The starting design was a helical minibinder of 93 residues, and its target was a globin domain-containing protein from Verrucomicrobiales.

Target sequence: MMTPQQVHLIRKSFAELASHDHVAALVFYRRLFEIEPALRPLFKTDIEVQAHKLLEMLGILIAMVERPAGLDVELRAMGARHRDYGVTDAHYGMVGEALLAMLAEVLDKRFTPEVRAAWTALYHTVETKMKKGASDAEKAEAAATKV

Starting binder: GELTPEELERKYLEFERRFRERMKREIRRFHRENAGVSEEERARRMQELEEEAFELAHRLSREVFGGDGDPEELRILEGLFVLDTFFFADAAQ

Computed backbone of the complex, before any changes:
């Protein structure tokens, strides 16, 4: 569970990240494809458009963390949809690693141990809830098929 | 009045279902109709479809929530589903 101080650290560091949005997205995708080259064909080379989508998604996730009512439901539903798109549990690890690597590179000295811990907690919360949603949907689908 | 957590969950899932079903059809049609278009032109048309999707999300949100709920939270919800849909639009080919 994230503390108010961790949320503050995320918001402050995200504001700095957003002032480097173009670079942040380029670093994120480079790191992601270094971790898993098989993901490269799934993404177009239009990095400018993807950069804005990435930062907007992060901003939305941060806003959701600040509003605990409904967050669990929203993230579980998102996880179920991503399972339908072909996202696996292993992909969450890869994305998390790429996210933290990007933050480290872009924020540099400002990516302190406390900031890293805050972003790790955010991603773990999101990942855990999304995996729960994907798992529940898979079980419900399997149960319906067996009838 | 104020929505209970259960009422919020039901409305959220209804919105998600209706938006997802509509967007699946729109994305499938988009890929079919734009199969032979240059990559640059396809990207422009995909961005146009995304803008239209924000309008659709807003309309569906009004229909499903009917003025209930926090307007700021509803805008967050609308943004999440549109961005999530189009984040994976090319991967869904």

Every structure here was computed, and so was every effect on binding; nothing was measured.

The binder lay against the target mainly through its third helix. There, L80 and L83 rested on target M57 and I60, D84 paired with target R81 and H82, F87 leaned on target K53, and F88 met target H82, Y85 and V87. The first helix added Y12, beside target V73 and E74. Around this core, binder acids formed salt bridges: E9 with target R76, E16 with target R81, E50 with target K53, and D70, E72 and E73 with target R67.

Each trial applied one or two swaps to the best binder so far, the incumbent, and was judged against it.

## Trial 1: L83F and A91Q

Together, L83F and A91Q were predicted to be deleterious. L83 had sat against target E56, M57 and I60, while A91 only grazed target L42. The variant could not be placed reliably. A rigid ring may have fitted poorly where leucine had been, but the blame could not be assigned to either swap.

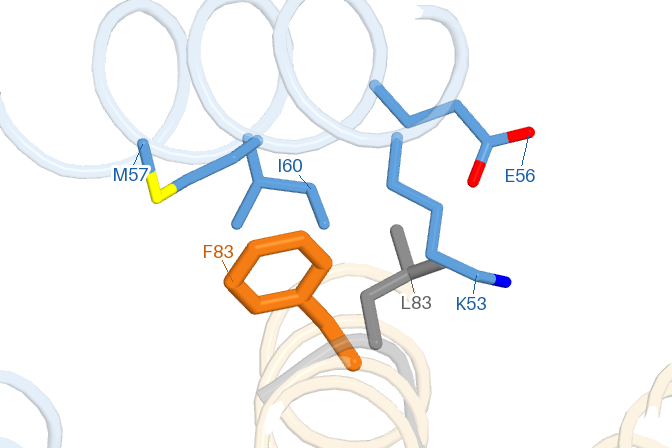
L83F beside target K53, E56, M57 and I60, with the old side chain gray, the new one orange and target residues blue. Here and below, any dashes link polar atoms that lie close in one sampled model; the discussion ignores those that don't recur across predictions.

## Trial 2: F88S

For F88S alone, the predicted effect was deleterious. The phenylalanine had covered target H82, Y85 and V87, and without it no dependable pose emerged. Serine, small and polar, probably could not replace that broad nonpolar surface.

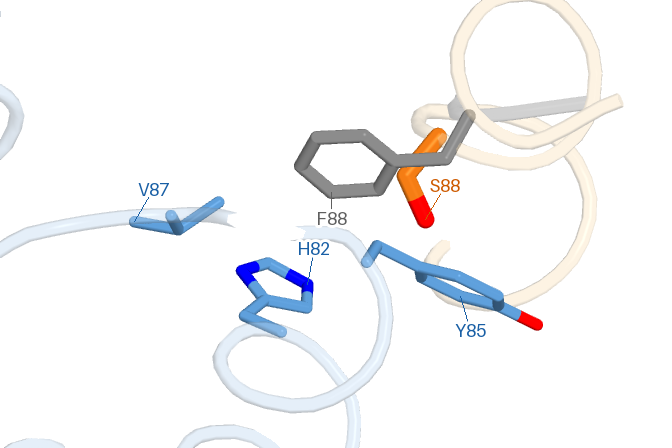
F88S next to target H82, Y85 and V87.

## Trial 3: E50R and F88V

Pairing E50R with F88V was also predicted to be deleterious, and left the pose uncertain. Arginine put a positive charge where E50 had paired with target K53. Valine kept position 88 hydrophobic but offered less reach toward target H82, Y85 and V87. Either swap could have been costly.

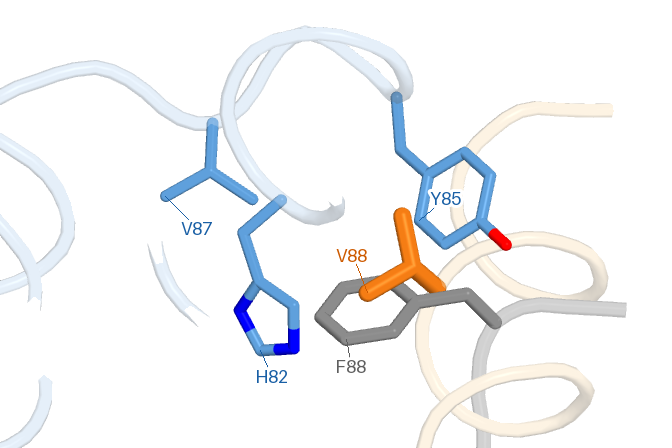
F88V with target H82, Y85 and V87.

## Trial 4: E50D and L83F

E50D with L83F came out as deleterious in the prediction, so the starting design remained the incumbent. Aspartate kept the charge that had faced target K53, on a shorter arm, but there was no trustworthy pose to inspect. The recurrence of L83F cast suspicion on a ring against target M57 and I60, though that swap was never tested alone.

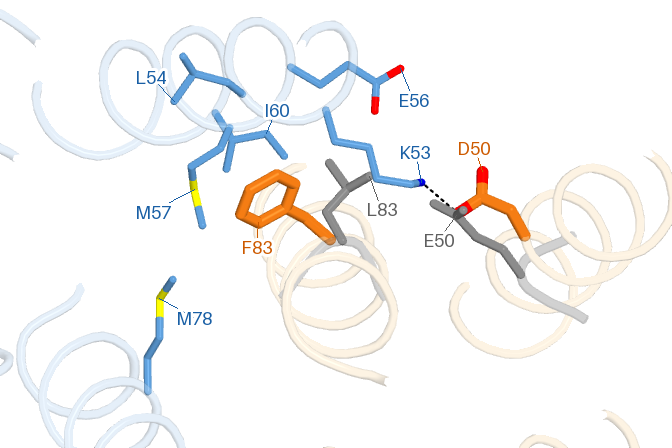
L83F and E50D near target K53, E56, M57 and I60.

## Trial 5: F87L and A92I

F87L and A92I were predicted to be strongly beneficial, and both were carried forward. Where F87 had leaned only on target K53, leucine reached K53, L54 and M57 and made a backbone hydrogen bond with target Q50. In the binder's closing loop, A92 had lacked a steady partner, whereas isoleucine settled on target Y85. Better hydrophobic fit at either site could explain the gain.

Contacts shifted elsewhere too. Binder L13 met target V73, binder E16 met target A77, and binder D90 hydrogen-bonded to the backbone of target K44, while binder Y12 and I76 gave up some contact.

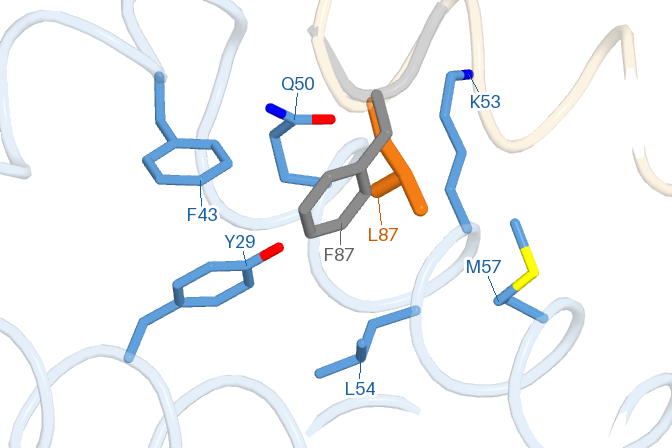
F87L among target Y29, F43, Q50, K53, L54 and M57.

## Trial 6: L87N

The single swap L87N was predicted to be strongly deleterious. Asparagine merely brushed target K53 and M57, losing the leucine's packing and the backbone bond with target Q50. The two side chains are similar in size, so the result suggested that this patch needed nonpolar character as well as a suitable shape.

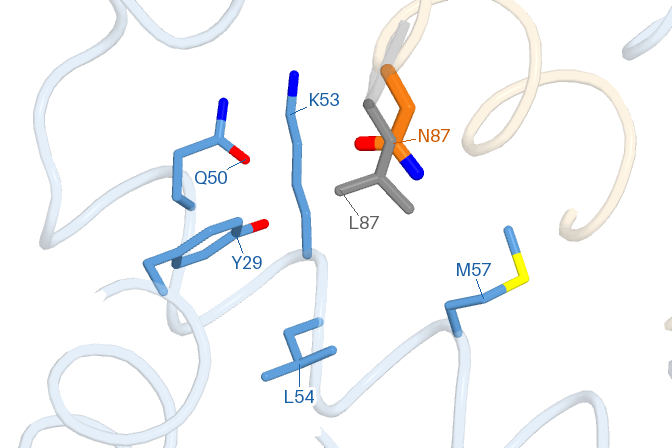
L87N facing target Q50, K53, L54 and M57.

## Trial 7: Y12E and D84E

A deleterious effect was predicted for Y12E with D84E. Y12 had lain on target V73 and E74, and its replacement put a negative charge near that target glutamate. Binder E84 kept the salt bridge to target R81 and the hydrogen bond to H82, but left target M57 and M78 for R81 and Y85. Binder E9 also lost its bridge to target R76. Charge repulsion and altered packing were both plausible causes.

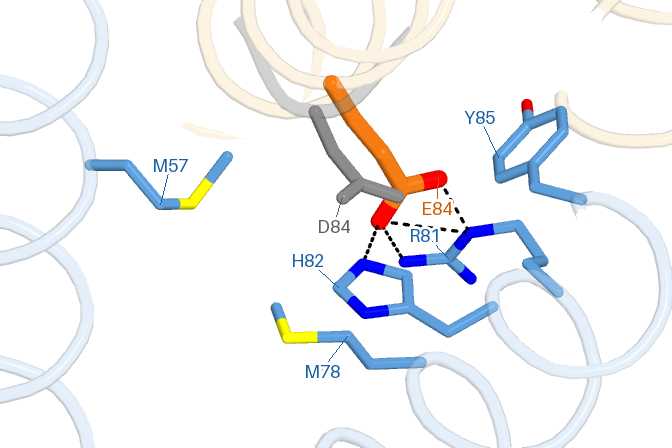
D84E amid target M57, M78, R81, H82 and Y85.

## Trial 8: G79L and D90T

G79L with D90T was predicted to be neutral, and neither was kept. Leucine rested on target I60, which glycine had hardly reached. Threonine, meanwhile, gave up the aspartate's hydrogen bonds to the target loop at K44 and T45. A gain may have offset a loss, or neither may have mattered much.

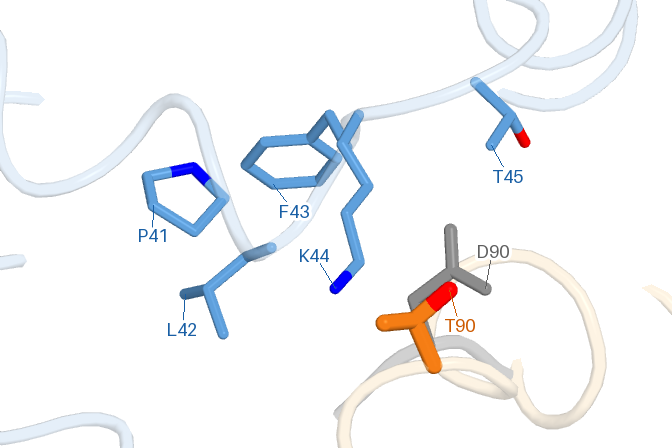
D90T alongside target P41, L42, F43, K44 and T45.

## Trial 9: L77N and D84K

The prediction for L77N with D84K was strongly deleterious, with no convincing placement of the binder. L77 had contacted target M64 and E74, and asparagine made that spot polar. Lysine reversed the charge that had paired with target R81. Repulsion there seemed likely, though its share of the damage could not be separated.

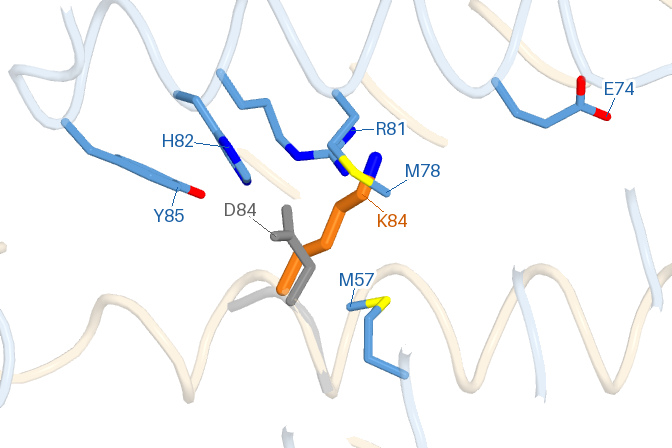
D84K laid onto the earlier design's pose, near target M78, R81 and H82.

## Trial 10: L87H and F88I

Combining L87H and F88I was predicted to be highly deleterious. Histidine added a hydrogen bond to target Q50 and still touched M57, but no longer packed against K53 or L54. Isoleucine held only target Y85, where F88 had also reached F43, H82 and V87. The new polar bond apparently could not repay so much lost packing.

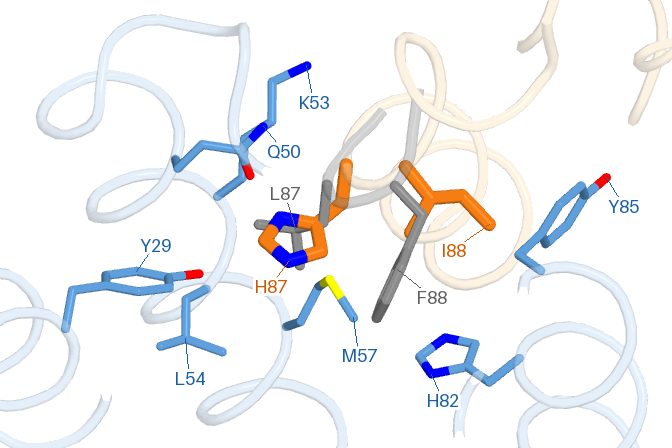
L87H and F88I with target Q50, K53, L54, M57, H82 and Y85.

## Trial 11: E9M

On the first helix, E9M was predicted to be deleterious. Methionine preserved the contact with target V73 but could not form the salt bridge to target R76. Binder Y12 and L80 picked up contacts without rescuing the variant, which pointed to the charge as the valuable part of E9.

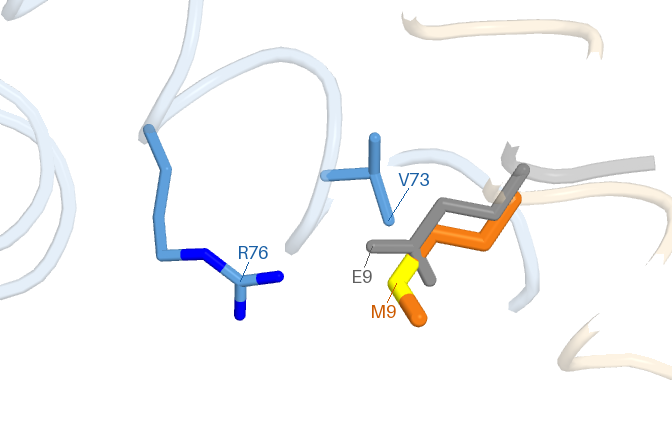
E9M beside target V73 and R76.

## Trial 12: E9Y

At the same position, E9Y had a strongly deleterious predicted effect. Again the contact with target V73 survived and the bridge to R76 vanished, and this time binder L13 also lost touch with target V73. The bulky ring may have disturbed its neighbour, adding to the cost of the missing charge.

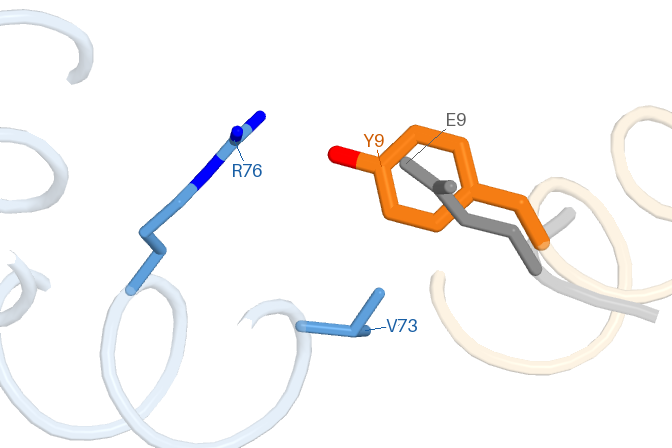
E9Y beside target V73 and R76.

## Trial 13: Y12H and F86Y

Y12H and F86Y were jointly predicted to be strongly deleterious. Yet histidine still lay on target V73 and E74, even adding a hydrogen bond to E74, and tyrosine rested on target K53 as F86 had. The contacts did not explain this result.

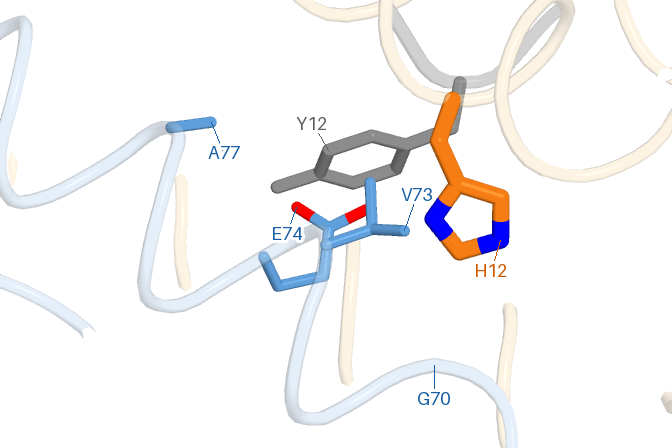
Y12H near target G70, V73, E74 and A77.

## Trial 14: F81L

F81L was predicted to be beneficial and joined the incumbent. The phenylalanine had pressed against target R81, which leucine only skimmed. Elsewhere, binder I76 gained target I60, binder F86 lost target K53, and binder E9 drew near the like-charged target D72. These mixed changes gave no clear reason, although a smaller side chain may have let the helix settle differently.

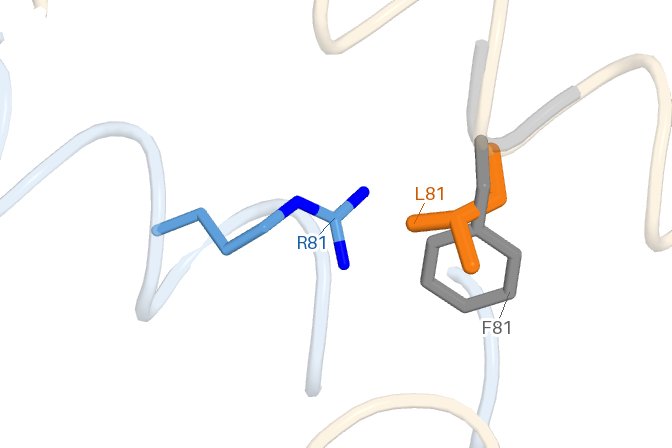
F81L opposite target R81.

## Trial 15: L77M and F88V

With L77M and F88V, the predicted effect was deleterious. Methionine lost the leucine's hold on target M64 and scarcely reached E74, while valine kept target Y85 but lost H82. Contacts gained elsewhere did not compensate. The swaps were not separated, but the result agreed with every earlier trial that removed the ring at position 88.

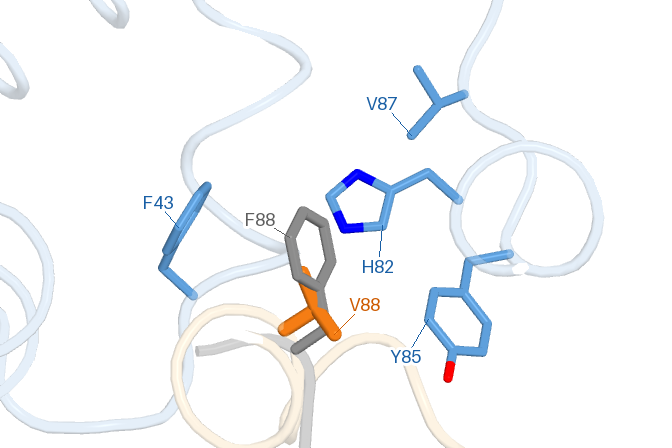
F88V among target F43, H82, Y85 and V87.

## Trial 16: I76M

A beneficial effect was predicted for I76M, and it was carried forward. Methionine kept the isoleucine's contacts with target I60 and M64 and extended to R67. Binder P5 and L8 also met target A69, and binder Y12 hydrogen-bonded to target E74, though binder L80 lost target M78. A longer, unbranched side chain probably followed this surface more closely.

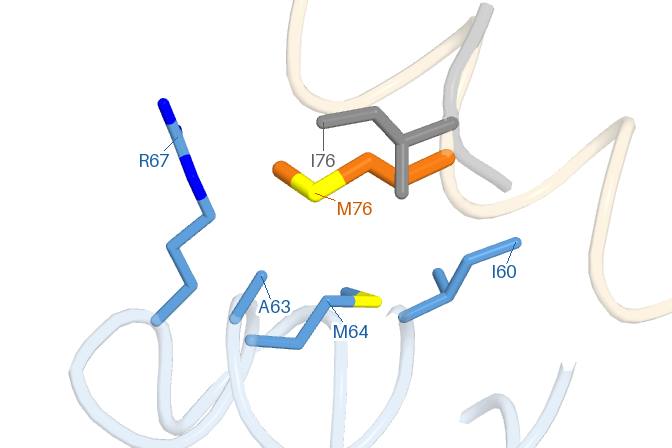
I76M against target I60, A63, M64 and R67.

## Trial 17: R20Q and E50Y

R20Q plus E50Y was predicted to be neutral, and the incumbent stood. Glutamine lay against target R81 as arginine had. Tyrosine traded the salt bridge with target K53 for packing against the same lysine. That bridge therefore looked replaceable, at least in this pairing.

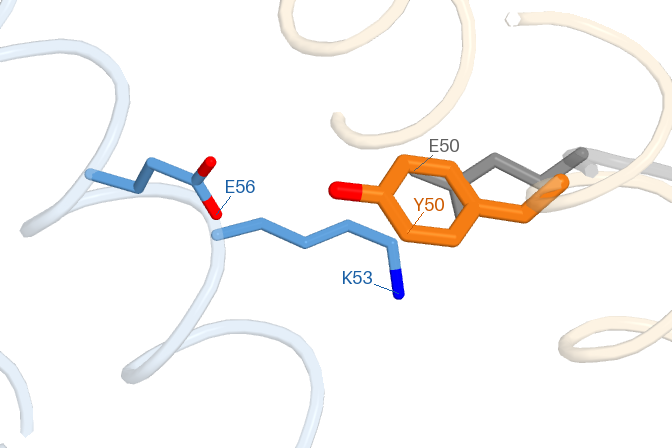
E50Y next to target K53 and E56.

## The final design and what the target wanted

The best design came from trial 16 and carried I76M, F81L, F87L and A92I. Relative to the start, these swaps were together predicted to be strongly beneficial, and the interface was modelled with confidence.

Final binder: GELTPEELERKYLEFERRFRERMKREIRRFHRENAGVSEEERARRMQELEEEAFELAHRLSREVFGGDGDPEELRMLEGLLVLDTFLFADAIQ

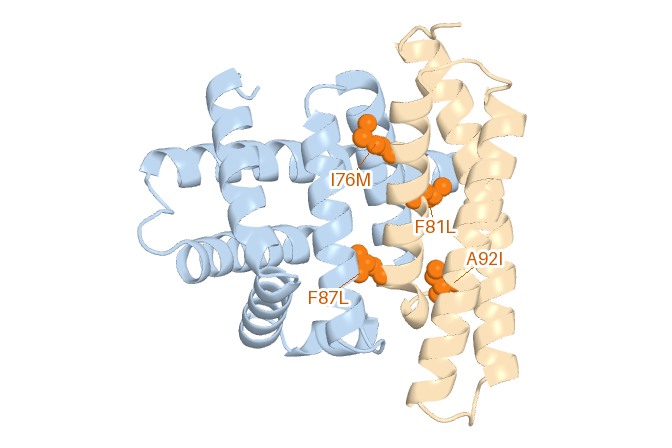
The whole final complex, with the target pale blue, the binder pale orange and side chains that differ from the start as orange spheres.

So what did the predictions favor? Above all, they favored a well-fitted hydrophobic face on the binder's third helix. That meant leucine at 87 against target K53, L54 and M57, phenylalanine at 88 against target F43, H82 and Y85, and methionine at 76 along target I60, M64 and R67. Binder leucines at 77, 80 and 83 completed the face, though 80 was never varied. Leucine was preferred to phenylalanine at 81, and isoleucine at 92 reached target Y85, with a benefit never separated from that of F87L.

They also favored acids facing the target's arginines. The clearest case was binder E9 opposite target R76. Aspartate at 84, against target R81 and H82, and tyrosine at 12, against target V73 and E74, also looked worth keeping, on the weaker evidence of paired swaps. Binder positions 20, 50, 79 and 90 tolerated certain paired changes.

The predictions argued against polar residues at 87, smaller side chains at 88 and loss of the acid at 9. More tentatively, they argued against a ring at 83 and against like charges beside target E74 or R81. An extra hydrogen bond was no guarantee of better predicted binding, and every swap that was kept exchanged one hydrophobic shape for another.